Side-chain preferences of a nanobody at a hydrophobic chain terminus

A chain that ends in a proline and three leucines poses a mixed chemical problem: its side chains are nonpolar, while its backbone carries polar groups that need partners once water is displaced. The target here, a nucleoside diphosphate kinase-like domain-containing protein from Actinomycetes, presents such a terminus among charged neighbours. The binder is a nanobody of 119 residues. The structures are predicted, and every effect on binding comes from a model's assessment of the interface rather than from measurement.

Target sequence: MLCTASPGRPSAPRRTGGRFCRAEHRAVRLRGSAAPSRGQAGGRHTEEAHVPRIGGALPERCDVAQDTHVLVKPDGLARGLAPTVVHGLRRDGLLVETVGVLRLSAADAERWYPEKRDEPDGGLTLAYLCEGPVLLLAVRGPDAIRRALSTKRRLRAALTRDERRNVVHCPETLGERDHERTVFAPLLL

Starting nanobody: EVQLVESGGGLVKPGGSLRLSCAASGFTFSSYAMAWFRQAPGKEREFVSKINYRGEIKYADSVKGRFTISRDNAKNSLYLQMNSLRAEDTAVYYCARVDGINFRTSDIWGQGTLVTVSS

In silico complex, binder last:
Amino acid sequence: MLCTASPGRPSAPRRTGGRFCRAEHRAVRLRGSAAPSRGQAGGRHTEEAHVPRIGGALPERCDVAQDTHVLVKPDGLARGLAPTVVHGLRRDGLLVETVGVLRLSAADAERWYPEKRDEPDGGLTLAYLCEGPVLLLAVRGPDAIRRALSTKRRLRAALTRDERRNVVHCPETLGERDHERTVFAPLLL
Amino acid sequence: EVQLVESGGGLVKPGGSLRLSCAASGFTFSSYAMAWFRQAPGKEREFVSKINYRGEIKYADSVKGRFTISRDNAKNSLYLQMNSLRAEDTAVYYCARVDGINFRTSDIWGQGTLVTVSS
Repeated sequence: MLCTASPGRPSAPRRTGGRFCRAEHRAVRLRGSAAPSRGQAGGRHTEEAHVPRIGGALPERCDVAQDTHVLVKPDGLARGLAPTVVHGLRRDGLLVETVGVLRLSAADAERWYPEKRDEPDGGLTLAYLCEGPVLLLAVRGPDAIRRALSTKRRLRAALTRDERRNVVHCPETLGERDHERTVFAPLLL
Repeated sequence: EVQLVESGGGLVKPGGSLRLSCAASGFTFSSYAMAWFRQAPGKEREFVSKINYRGEIKYADSVKGRFTISRDNAKNSLYLQMNSLRAEDTAVYYCARVDGINFRTSDIWGQGTLVTVSS
């Protein structure tokens, strides 16, 4: 779980002097699958590297944009805050695209957070996530998981009045991102 | 091995009907959204219809009201009932599984079944 180090984090450029990879050739925009158009998963992309100064095996990406997602939660949508969330992400240098609106069932929420059933008040959190629609945003940029977390923190500090109804969610790690996608992707229309 | 196998294509006159089937194997069918796409000769593949794992449905505007997607999770099968067929519906029809990791792509495709609408 190399999530915290943002493994795709481009090394501070000053260390390597201009070696920004581009999304070339290969597809990752990002795709390697047999999709009908651009599709392809394979950790889309594009340009590598970098330069990877993270020890051990080098990450497969260089300065290529990392991919993550952000949810505007039911209270955020009900308060009309989706544009504020999108603007906050873009202000922090992230590319943002609307993917779609989801309505989670109780089973979906339990697959998302199985551990919540063991936490105090976890059932209330699961029930809240099902009370209304959520908006799913695709988010890309260098170190996008860490940067979206920073944006989430700032937005919650400015906008949240309730520990449970806290406007916006994003995964903190690559593992959480991938897990959440197994819950959300089957719901998309 | 993960596979999708389409059947039910054929030649039909304008105004007629066909029902396409897609048999899925090698994965937990009920956990995935599934879709139909089509590709007419010389054109890019285009979206036809999608059904998510809970049974909610989306159609392309060009087929709304004429086509019905359905799934039978007990039989691991996806269907497309096509009514009021028109010449422009002539295409190879593909069954596809929506990618569990990438929101906007399909990761598994069938070989396709040809539908020809002609007098």

Numbering is sequential along each chain and follows no antibody scheme. In the starting model, the nanobody's CDR2 loop lies along target residues Pro186 to Leu189, while Phe103 of its CDR3 loop occupies a patch that includes target Val99, Leu136 and Leu188. Each trial mutates the running best, initially this starting nanobody.

The first trial is Y53S in CDR2. The tyrosine hydrogen-bonds to target Asp108 and Arg111, rests against Pro186 and Leu187, and pairs its backbone with that of Pro186. The variant ranks about the same and is not kept. In a different pose, serine retains the backbone pairing and adds a hydrogen bond to the Pro186 backbone, which may offset the lost ring contacts.

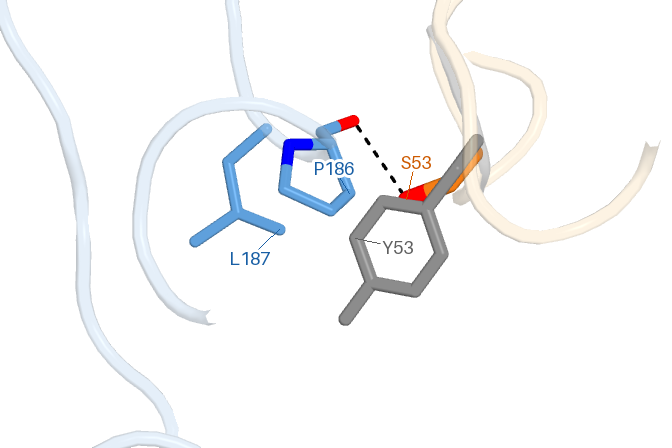
Y53S near target Pro186 and Leu187, with the old binder laid onto the new pose, the old side chain gray, the new one orange and target residues blue. In every panel, a dashed line is a polar contact in that particular model; a bond that most other predictions lack is treated as absent in the text.

T105L replaces a CDR3 threonine that only grazes target Arg44. Predicted binding is far weaker, and the model cannot place the variant reliably. So faint a contact does not explain the loss, and threonine stays.

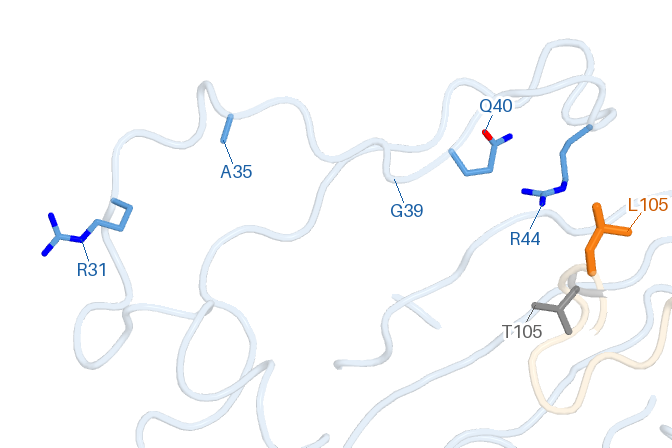
T105L with target Arg31, Gln40 and Arg44.

In CDR2, K58Y alters a lysine that lies against the target's terminal Leu189. The variant ranks far worse and is dropped. No dependable pose emerges, but a rigid ring may suit the chain end less well than a flexible, positive side chain.

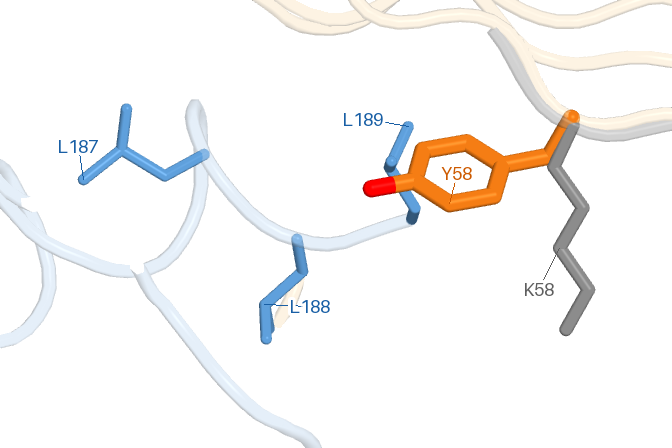
K58Y laid onto the earlier pose, beside target Leu187 to Leu189.

D99E adds a methylene to a CDR3 aspartate in marginal contact with target Ala185. This is predicted to weaken binding greatly, so aspartate remains. The variant's placement is uncertain; since charge is conserved, side-chain length may matter to the loop's shape.

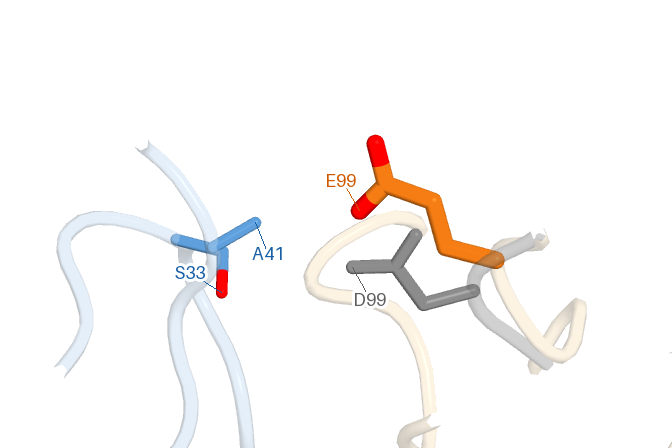
D99E laid onto the earlier pose, with target Ser33 and Ala41.

A33F enlarges a CDR1 alanine that sits against target Pro186. It ranks far worse and is discarded. There is no trustworthy pose to inspect, though a phenyl ring plausibly overfills the space a methyl group occupied.

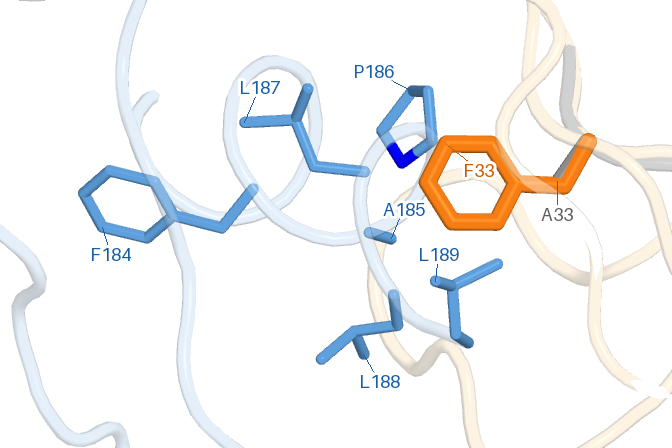
A33F laid onto the earlier pose, beside target Phe184 to Leu189.

T105W returns to the threonine at the fringe of target Arg44. The variant is predicted to bind far worse and is set aside, with no reliable placement. Both leucine and tryptophan are larger and lack threonine's hydroxyl and beta branch, features that may support CDR3.

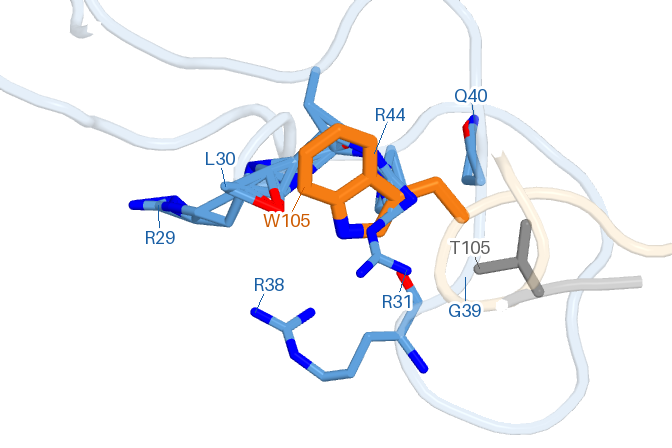
T105W laid onto the earlier pose, with target Arg29, Arg31, Gln40 and Arg44.

I57T puts a smaller, polar residue in place of a CDR2 isoleucine that brushes target Leu189. It ranks better and becomes the running best. Threonine meets Leu189 just as lightly, so direct contact does not explain the gain, which may arise from an accompanying shift in pose.

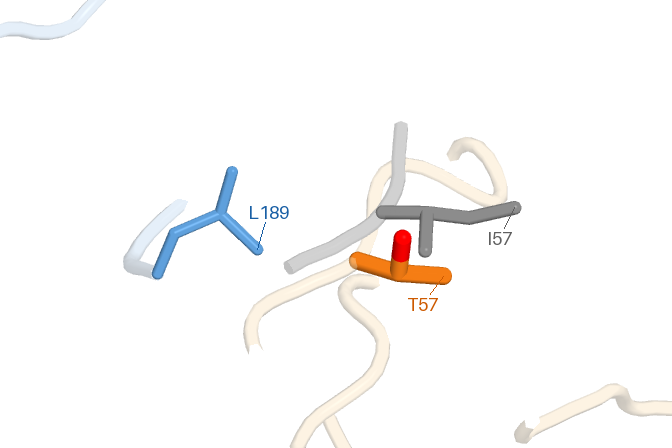
I57T beside target Leu189.

On this background, R54K changes a CDR2 arginine that forms a salt bridge with target Asp108, hydrogen-bonds to the Arg103 backbone and leans on Leu187. The mutation is predicted to diminish binding sharply and is not retained. The pose is unresolved, but lysine probably cannot serve both polar partners as the broad guanidinium group does.

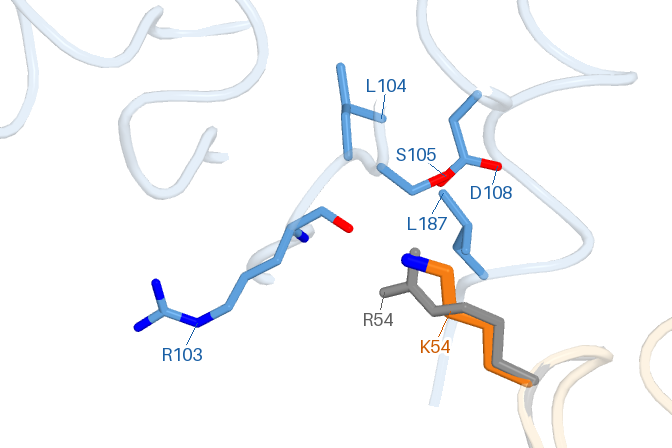
R54K laid onto the earlier pose, with target Arg103, Asp108 and Leu187.

Y53V revisits the CDR2 tyrosine, which now hydrogen-bonds to target Asp108 and the Pro186 backbone and contacts Pro186 and Leu187. Predicted binding is stronger, making Y53V/I57T the running best. In a shifted pose, valine keeps only the backbone bond and packing with Pro186. A compact nonpolar group may fit the proline better than tyrosine or serine, although serine was tried on a different background.

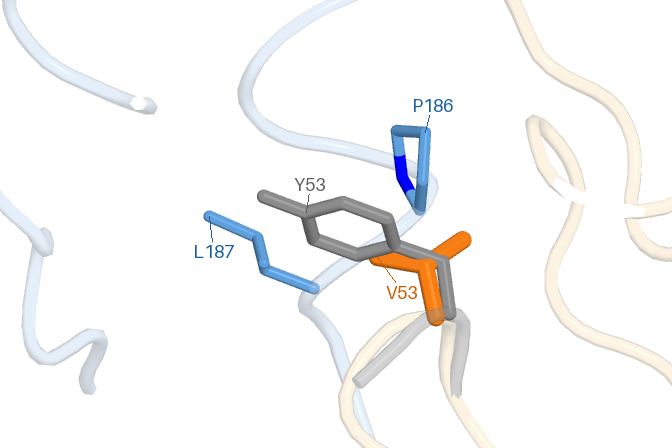
Y53V near target Pro186 and Leu187, with the old binder laid onto the new pose.

R54T shortens the arginine that still engages target Arg103, Asp108 and Leu187. The variant ranks far worse, and arginine stays. The model finds no convincing placement. Taken with the lysine result, this suggests that arginine's reach and hydrogen-bonding geometry matter beyond its charge.

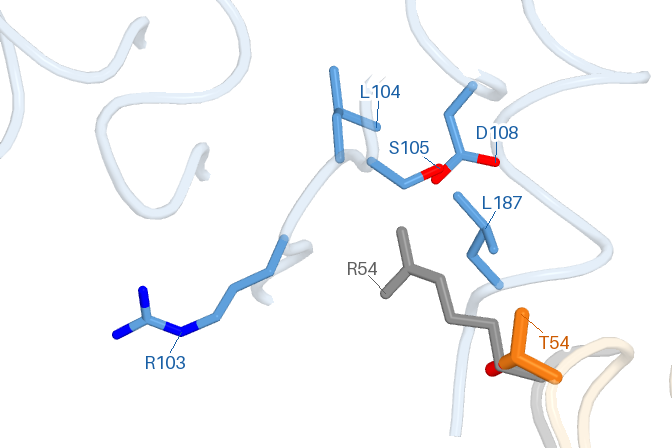
R54T laid onto the earlier pose, with target Arg103, Asp108 and Leu187.

K50W replaces a CDR2 lysine that hydrogen-bonds to the backbone of target Leu188 and lies along Leu189. Predicted binding is much weaker, and the mutation is dropped. The complex cannot be modelled with confidence; the bulky indole presumably forfeits that bond or crowds the terminus.

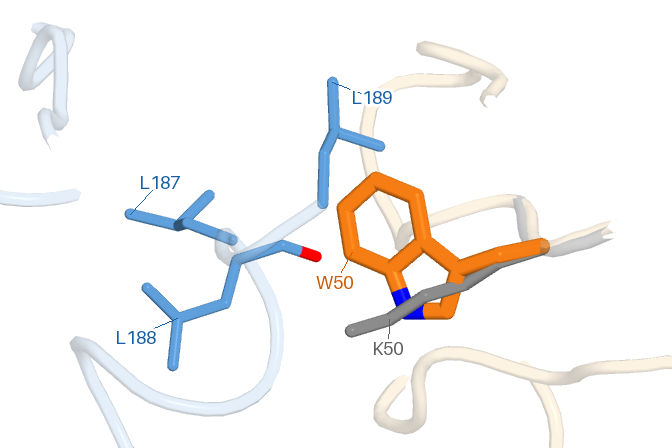
K50W laid onto the earlier pose, beside target Leu187 to Leu189.

N102I exchanges a CDR3 asparagine that skims target Arg29 for a nonpolar residue. It ranks worse and is not carried forward. The nanobody takes a different pose, with isoleucine against target Arg26 and Asp67, charged neighbours that probably suit a hydrocarbon poorly.

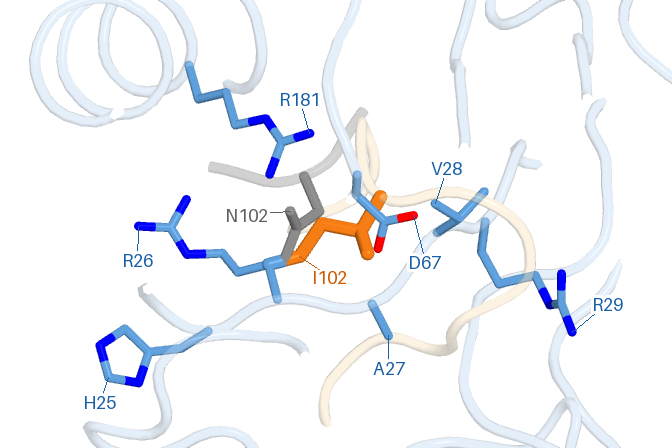
N102I with target Arg26, Arg29 and Asp67, the old binder laid onto the new pose.

I108L swaps isomers at a CDR3 position with no persistent target contact. Predicted binding is essentially unchanged, and the running best stands. The pose shifts, but leucine likewise finds no steady partner, consistent with a position outside the interface.

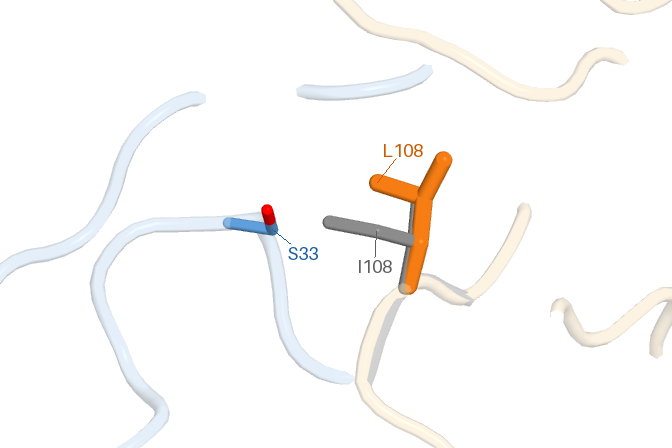
I108L with target Ser33, the old binder laid onto the new pose.

G100L adds a side chain where a CDR3 glycine lightly meets target Arg181, Thr182 and Ala185. It is predicted to strengthen binding, and Y53V/I57T/G100L becomes the running best. In a different pose, leucine rests on target Pro186, probably burying nonpolar surface that glycine could not cover.

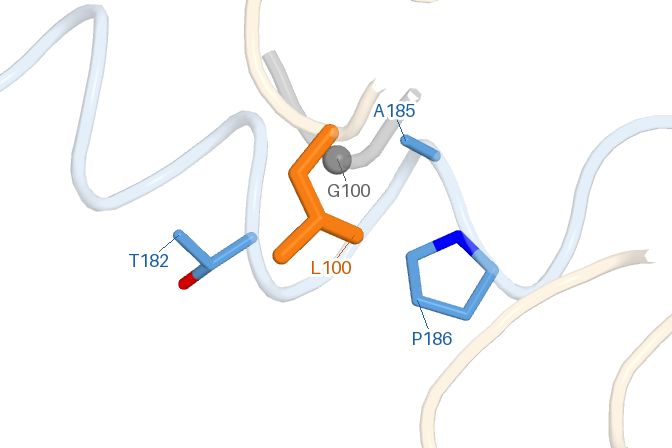
G100L beside target Thr182, Ala185 and Pro186.

L100W enlarges that leucine on target Pro186. The variant ranks far worse, so leucine is kept. As the pose shifts, tryptophan contacts target His69, Val99, Leu136, Arg181, Ala185 and Leu188 instead, and binder Ile101 loses its contact with target Asp178. Binder Phe103 already uses much of this patch in the running best, so the indole may compete with it while abandoning the proline.

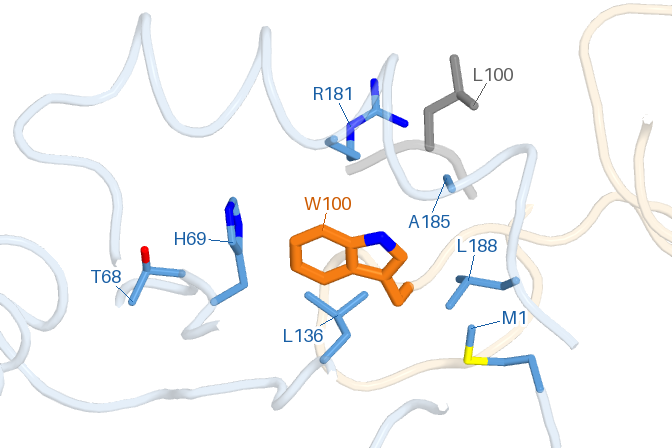
L100W with target His69, Leu136, Arg181, Ala185 and Leu188, the old binder laid onto the new pose.

T105L is then tried on the triple mutant, where the threonine has no lasting target contact. The variant is predicted to bind worse and is not adopted. The pose shifts and leucine gains no steady partner, so the contacts offer no explanation; an indirect effect on CDR3 is possible.

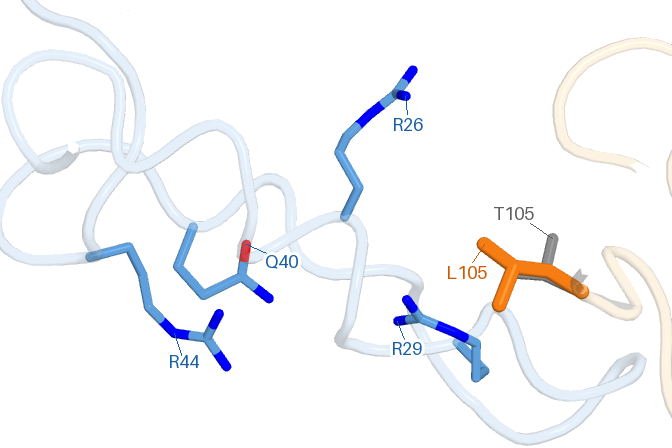
T105L with target Arg26, Arg29, Gln40 and Arg44.

The best design overall is Y53V/I57T/G100L. It ranks far better than the start, and its interface is predicted with moderate confidence.

Final nanobody: EVQLVESGGGLVKPGGSLRLSCAASGFTFSSYAMAWFRQAPGKEREFVSKINVRGETKYADSVKGRFTISRDNAKNSLYLQMNSLRAEDTAVYYCARVDLINFRTSDIWGQGTLVTVSS

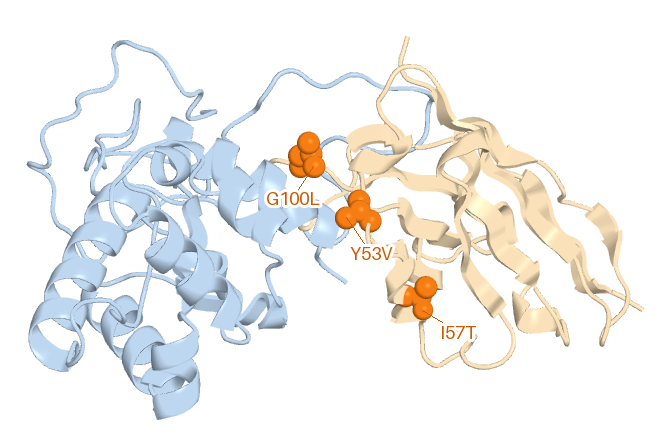
The whole final complex, with the target pale blue, the binder pale orange and side chains that differ from the start as orange spheres.

The predictions favor a binder that hydrogen-bonds to the target's terminal backbone while covering its nonpolar side chains. Binder Lys50 and Asn52 bond to the backbone of target Leu188 and Leu187, respectively, and join binder Glu56 and Lys58 around target Leu189. Binder position 54 favors arginine, which links target Asp108 and the Arg103 backbone. Target Pro186 is best served by modest aliphatic groups, binder Val53 and Leu100, and threonine is preferred to isoleucine at binder position 57.

In CDR3, Phe103 covers the largely nonpolar patch around target Val99 and Leu136, Ile101 contacts target Asp178 and Arg181, and Arg104 forms a salt bridge with target Glu97. Framework Tyr94 and Trp109 meet target Ala35 and Ser37. These binder residues, like Asn52 and Glu56, are never varied, so their roles rest on modelled contacts alone. The predictions disfavor the large aromatics tried at binder positions 33, 50, 58 and 100, lysine or threonine at 54, glutamate at 99, isoleucine at 102, and bulky hydrophobic replacements for Thr105.